# Side-chain changes in a minibinder against a pyrrolo-quinoline quinone repeat protein

A phenylalanine in a loop marks one edge of the binding site on the target, a bacterial pyrrolo-quinoline quinone repeat domain-containing protein. Beside it lies a largely hydrophobic stretch of strands, bordered by loops that carry an arginine and an aspartate.

Target sequence: MASTQMPWVAGDAVFVVDVSNRLMALGRNDGEVRWVAELPNAARWSGPVLAGNQVWVVSSAGLLVGVDARGGQISSKVDLDTDVFVTPVVAGGRMYILSDDADLIALN

Starting binder sequence: DKLSKEELEEEKERLKKPFKRLKKLLKKSGKSDRYDKKLNKIEDILERLFKNGSKGGARKAYQYFQKYMAIVIEALAQ

Folding the sequences together gives this model.
């Protein structure tokens, strides 16, 4: 199942999550792989989005994973206990996730 | 590459509740008039893309829904 994965561009890096459960950081101008983070197995990953020096992705089953943007280490895993198909939105210093059940989850 | 009739209806149903929630939130904020044209345009694009029934069209529809969500969320955060 393909997902609606969009690259996120921040500074000189581009972050991409693929169907193989990988989050990759690529050099913006040269395309060189800077790091690869292996994500837990999931049917689909949405994201990435940059917040607080972390790259955030969320699985279709609601597992929210934060990955250090510089080194690619997984630093956070949060189970939202709901299905999610959208990419998180960052606004006003908060991250928002809209669940498949139409609950708007605000995270600090 | 085409979605079956059942697959297409499932994709449309998935967006129904989230769309309704976002519209309700924006209306409650009192800002809906400021964004009506832009959001109505996105809704028209979504309807057209789902009418097409292609998998590529469905992927684009999710991208436009993501834009809709971002506009609403950013308006609420003002």
């Amino acid at each position: 199942m393909a997902s609606t994965q969009m690259p996120w561009v921040a500074g000189d890096a581009v972050f991409v999550v693929d169907v193989s459960n990988r989050l990759m950081a690529l050099g913006r101008n040269d395309g060189e792989v800077r790091w690869v983070a292996e994500l837990p197995n999931a049917a689909r990953w949405s994201g990435p989005v940059l917040a607080g020096n972390q790259v955030w992705v969320v699985s279709s089953a609601g597992l929210l994973v934060g990955v250090d943007a510089r080194g690619g280490q997984i630093s956070s895993k949060v189970d939202l206990d709901t299905d999610v198909f959208v990419t998180p939105v960052v606004a006003g210093g908060r991250m928002y996730i809209l669940s498949d059940d139409a609950d708007l989850i605000a995270l600090n | 590459d085409k979605l079956s009739k059942e697959e297409l209806e499932e994709e449309k149903e998935r967006l129904k509740k989230p769309f309704k929630r976002l519209k309700k939130l924006l209306k409650k904020s009192g800002k809906s008039d400021r964004y009506d044209k832009k959001l109505n345009k996105i809704e028209d694009i979504l309807e057209r893309l789902f009418k097409n029934g292609s998998k590529g069209g469905a992927r684009k529809a999710y991208q436009y829904f993501q834009k809709y969500m971002a506009i609403v969320i950013e308006a609420l955060a003002q």

The 78-residue binder met this surface with helices 1 and 3. All structures and binding changes described here were computed by a predictive model, and none was measured.

## 1. R21V+Y62W

Binder Arg21 in helix 1 lay against target Ala102, and binder Tyr62 in helix 3 against target Phe85. Compared with the starting design, the variant's predicted binding was judged far worse. The model could not place it reliably on the target. Valine may have been too short or tryptophan too bulky, but their effects could not be separated.

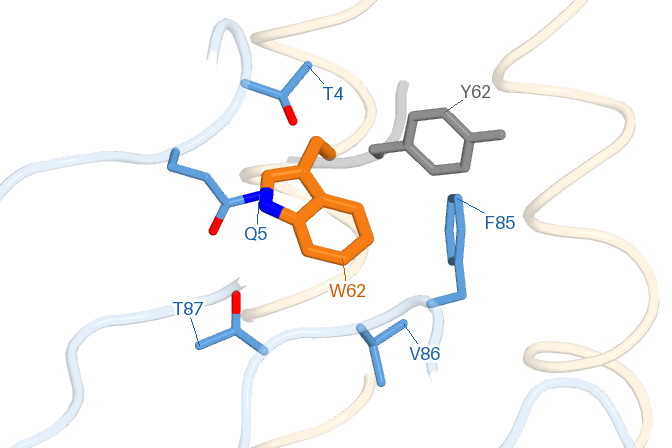
Y62W near target Phe85, Val86 and Thr87, with the old side chain in gray, the new one in orange and target residues in blue. Throughout, dashed lines are the polar contacts of just the one model drawn; the text goes by what most predictions agree on, which may be fewer bonds.

## 2. A77G

Binder Ala77, at the end of helix 3, touched target Ala91. The variant was expected to show much weaker binding than the starting design. No dependable complex emerged. Glycine has no side chain, so it probably left this end of the helix with little to rest against the target strands.

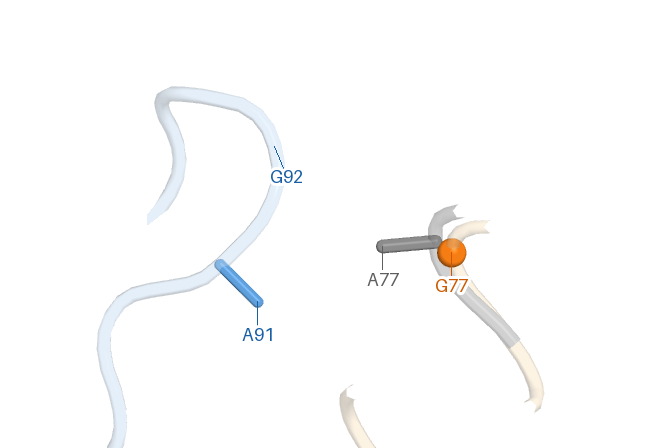
A77G, overlaid on the earlier design's pose, near target Ala91 and Gly92.

## 3. K17H+Q66K

Binder Lys17 in helix 1 only grazed target Ala102, while binder Gln66 in helix 3 contacted target Thr87 and hydrogen-bonded to its backbone. The predicted binding call was a large loss. The binder's position became uncertain. Lysine may have been a poor substitute for an amide that can both donate and accept hydrogen bonds, although K17H could also have contributed.

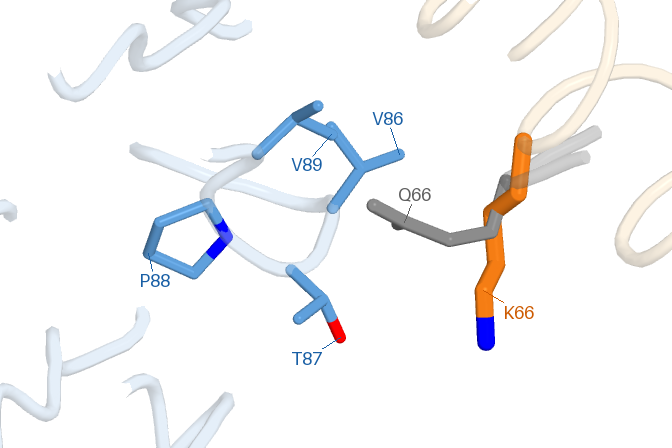
Q66K near target Val86, Thr87, Pro88 and Val89.

## 4. R14A

Binder Arg14 in helix 1 rested on target Phe85, close to the like charge of target Arg44. Versus the starting design, R14A was predicted to bind far worse. No reliable binding arrangement was found. The long side chain's contact with the ring apparently mattered more than any relief from charge repulsion.

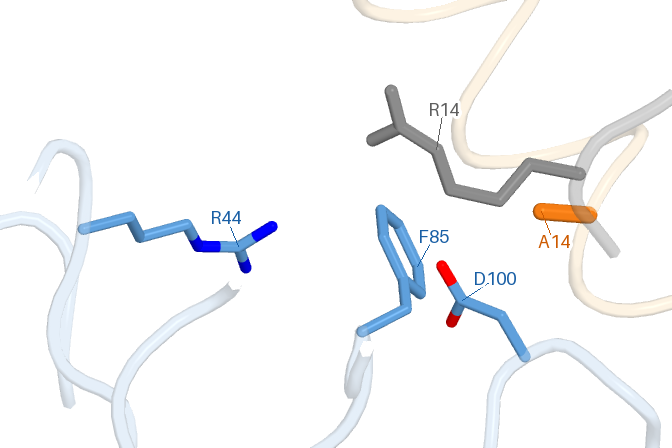
R14A near target Arg44, Phe85 and Asp100.

## 5. F65I

Binder Phe65 in helix 3 covered target Phe85, Val86 and Leu98. Bearing F65I, the binder was modelled as binding much less strongly. Its placement was again unresolved. Isoleucine is hydrophobic too, but probably lacked the reach and flat face needed to span this patch.

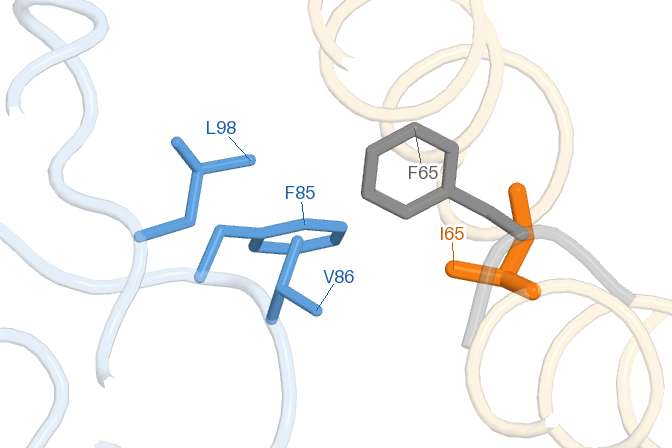
F65I near target Phe85, Val86 and Leu98.

## 6. M69F

Binder Met69 in helix 3 contacted target Val86, Val89 and Leu98. Against the starting design, the variant's predicted binding was judged better, and M69F was carried forward. Phe69 kept those contacts and also reached target Tyr96, Ile97 and Leu104. The broad, rigid ring likely filled the hydrophobic center of the site more completely than methionine.

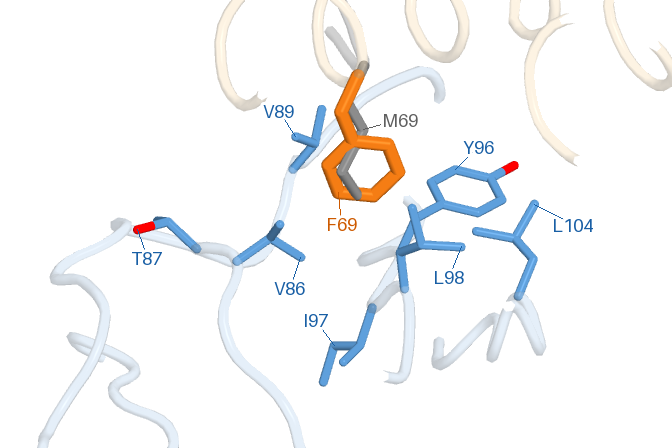
M69F among target Val86, Val89, Tyr96, Ile97, Leu98 and Leu104.

## 7. P18L

Binder Pro18 in helix 1 touched target Phe85, Leu98 and Ala102. The variant was expected to bind on par with the best design so far and was not kept. Leu18 retained Leu98 and Ala102 but traded Phe85 for target Asp100. Elsewhere, binder Tyr62 gained a hydrogen bond to target Arg44, while binder Phe65 left target Phe85. Gains and losses may have canceled.

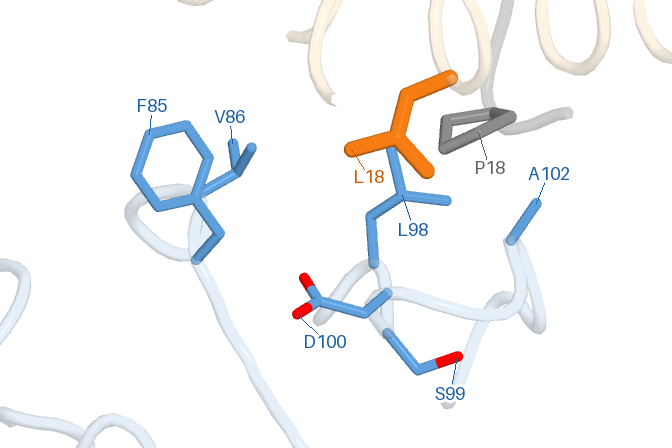
P18L near target Phe85, Leu98, Asp100 and Ala102.

## 8. Q66W+I73W

Binder Gln66 hydrogen-bonded to the backbone of target Thr87, and binder Ile73, further along helix 3, lay against target Val89, Tyr96 and Leu104. The computed binding call was a large loss. The model settled on no trustworthy complex. Either tryptophan, or both, may have crowded the helix away from the target.

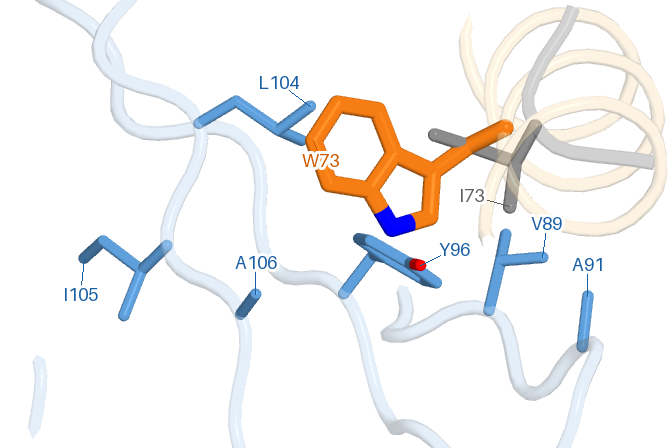
I73W, overlaid on the earlier design's pose, near target Val89, Tyr96 and Leu104.

## 9. K17V

Binder Lys17 made only glancing contact with target Asp101 and Ala102. Versus the best design so far, K17V was predicted to bind worse. Val17 brushed Ala102 alone, and binder Phe65 and Ala77 lost their contacts with target Phe85 and Ala91, respectively. A long, positive side chain probably suited this acidic loop better.

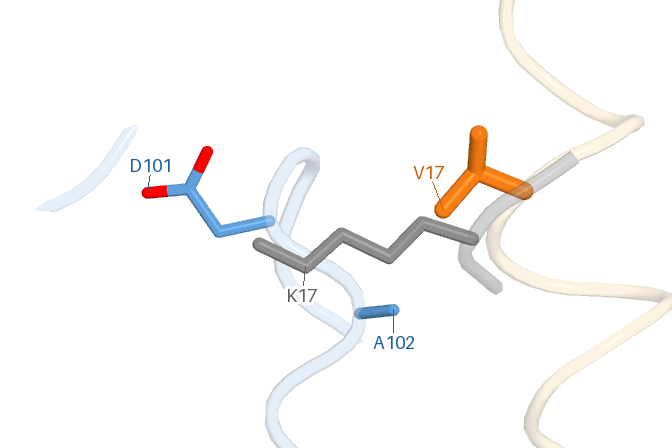
K17V near target Asp101 and Ala102.

## 10. R14M

In the best design so far, binder Arg14 still leaned on target Phe85. Bearing R14M, the binder was modelled as binding less strongly. Met14 preserved that contact, but binder Phe65 lost its own with the ring. Together with R14A, this suggested that length helped but was insufficient, and that arginine's charged tip, near target Asp100, also mattered.

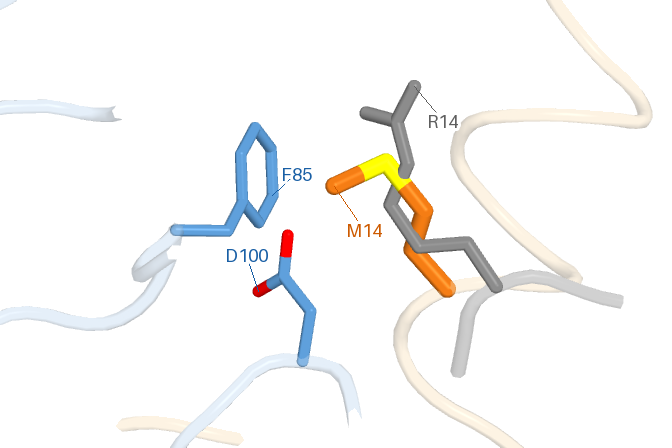
R14M near target Phe85 and Asp100.

## 11. P18L+F50L

Binder Pro18 touched target Phe85, Leu98 and Ala102, whereas binder Phe50 in helix 2 had no consistent target contact. Against the best design so far, predicted binding was judged far better, and both mutations were carried forward.

Leu18 contacted target Val86, Leu98 and Ala102, while Leu50 stayed off the interface. Salt bridges formed from binder Glu11 to target Arg44 and from binder Arg14 to target Asp100, as binder Leu15, Tyr62 and Phe65 left target Phe85. Since P18L alone had been neutral, F50L presumably helped, perhaps by repacking the binder's helices. Whether it needed Leu18 was not tested.

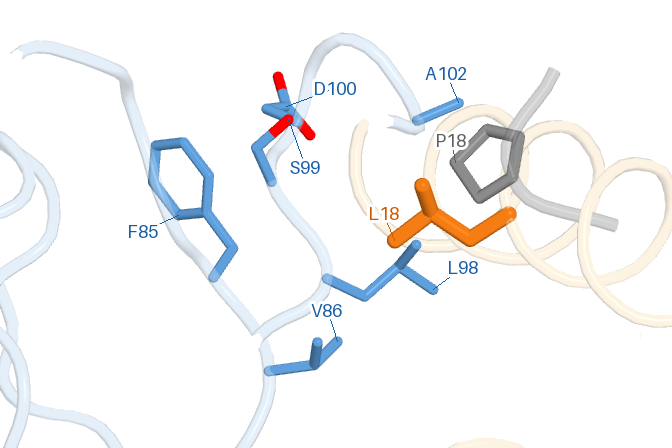
P18L, from the P18L+F50L variant, near target Val86, Leu98 and Ala102.

## 12. Y62L

Binder Tyr62 now rested against target Val86. The variant was expected to show weaker binding than the best design so far. Leu62 contacted target Phe85 instead, binder Leu18 left target Val86, and the salt bridge from binder Lys17 to target Asp100 disappeared. Tyrosine's ring and hydroxyl may have helped seat the binder at this partly polar edge.

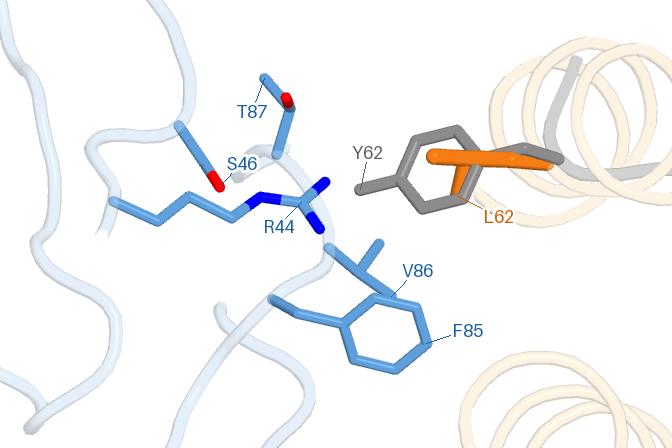
Y62L near target Arg44, Phe85, Val86 and Thr87.

## 13. A77T

Binder Ala77 was only loosely in touch with target Ala91 and Tyr96. The predicted binding call was a gain, and A77T was carried forward. Thr77 settled against Tyr96, as did binder Phe69. Binder Tyr62 gained a hydrogen bond to target Arg44, and binder Gln66 moved its hydrogen bond from the backbone of target Thr87 to that of Pro88. Consistent with A77G, modest bulk appeared to support this end of the helix.

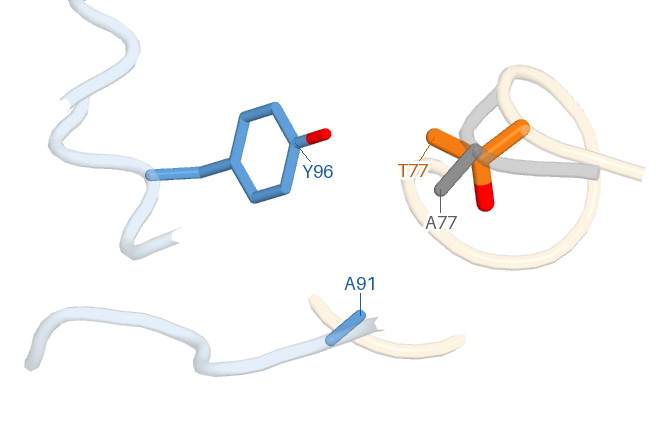
A77T near target Ala91 and Tyr96.

## 14. E10A

Binder Glu10 in helix 1 had no lasting contact with the target. Versus the best design so far, E10A was predicted to bind far worse. Ala10 made no lasting contact either, yet binder Lys17 lost its salt bridge to target Asp100 and binder Leu18 left target Val86. Direct contacts did not explain the loss, though Glu10 may have steadied its own helix.

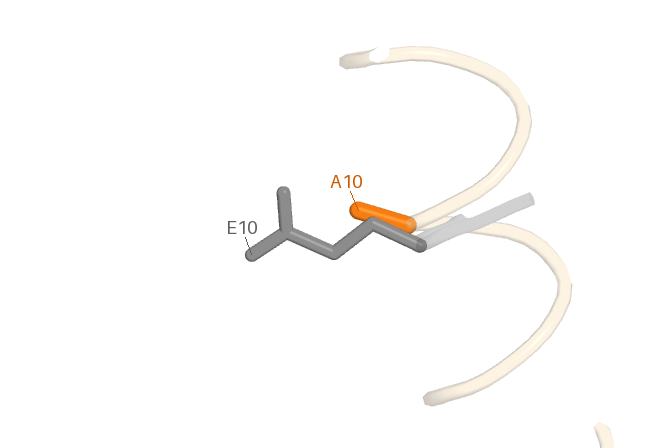
E10A, with no target residue near enough to be drawn.

## 15. R21K+A70N

Binder Arg21 contacted target Ala102 and hydrogen-bonded to its backbone, while binder Ala70 in helix 3 touched target Val89. Bearing both mutations, the binder was modelled as binding with about unchanged strength, and neither was kept. Lys21 maintained the contact without the hydrogen bond, and Asn70 only skimmed Val89. Both positions seemed somewhat tolerant, although opposing effects could not be excluded.

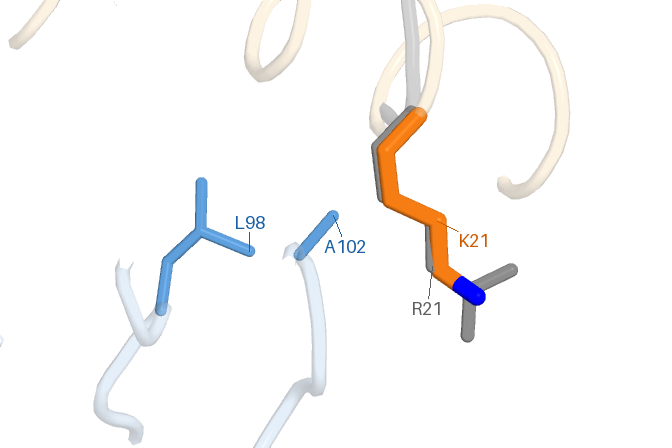
R21K near target Leu98 and Ala102.

## 16. L15F+Q66K

Binder Leu15 in helix 1 grazed target Val86, and binder Gln66 contacted target Thr87 while hydrogen-bonding to the Pro88 backbone. Against the best design so far, predicted binding was judged far worse. Phe15 found no stable partner, and Lys66 touched Thr87 without the hydrogen bond. Every variant replacing Gln66 had fared poorly, which hinted that its amide mattered, but each also carried another mutation.

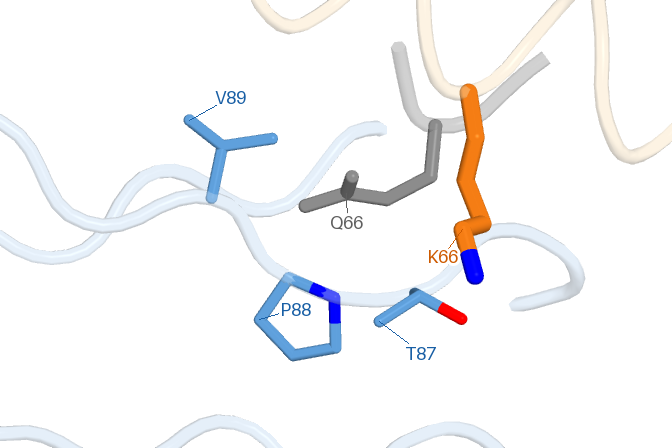
Q66K near target Thr87, Pro88 and Val89.

## 17. I73M

Binder Ile73 lay against target Val89, Tyr96 and Leu104. The variant was expected to show weaker binding than the best design so far. Met73 reached the same residues, but binder Lys17 lost its salt bridge, and binder Tyr62 and Gln66 their hydrogen bonds to target Arg44 and Pro88. Compact, branched isoleucine probably held the helix in place better than flexible methionine.

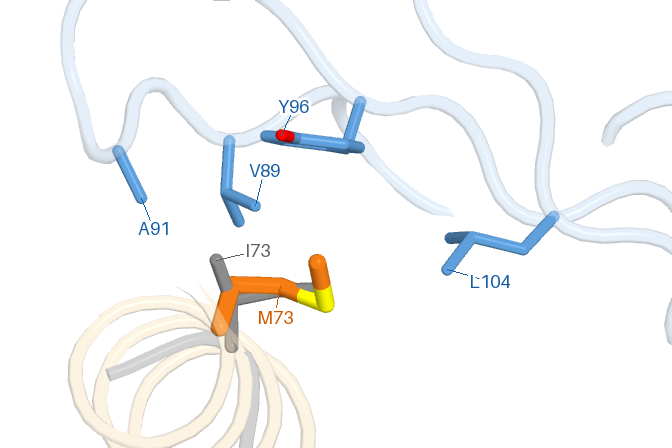
I73M near target Val89, Tyr96 and Leu104.

## The final design and what the site favors

The best design overall was variant 13, which carried P18L+F50L+M69F+A77T. It was predicted to bind far better than the starting design, with a confidently modelled interface.

Final binder sequence: DKLSKEELEEEKERLKKLFKRLKKLLKKSGKSDRYDKKLNKIEDILERLLKNGSKGGARKAYQYFQKYFAIVIEALTQ

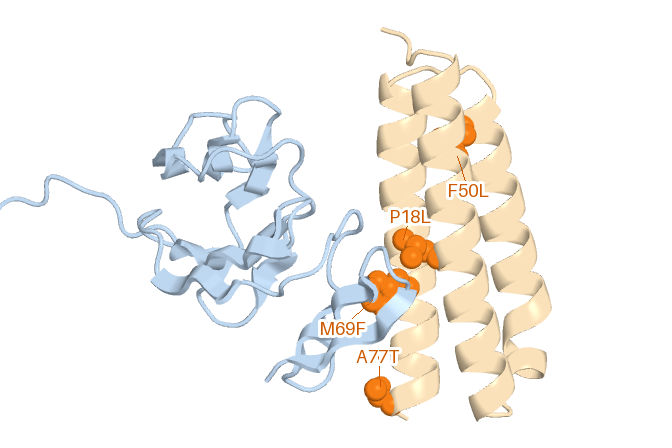
The final complex, with the target in pale blue, the binder in pale orange and side chains that differ from the start as orange spheres.

The predictions favored close hydrophobic coverage of target Val86, Val89, Tyr96, Leu98 and Leu104. On the binder, this meant aromatic rings at 65 and 69, isoleucine at 73 and threonine at 77, with leucines at 18 and 22 meeting target Leu98 from helix 1.

Around that center, they favored polar side chains matched to the target's loops. Binder Arg14 and Lys17 paired with target Asp100, and Arg14 also covered target Phe85. Binder Glu11 and Tyr62 engaged target Arg44, and binder Gln66 bonded to the target backbone.

The predictions disfavored shortening or neutralizing binder residues 14 and 17, replacing the rings at 62 and 65 with aliphatic side chains, and placing methionine at 73 or glycine at 77. Tryptophan in helix 3 and lysine at 66 also fared poorly, though only in paired mutations. Positions off the interface called for care as well, since the better-predicted designs kept Glu10 and carried Leu50 alongside Leu18.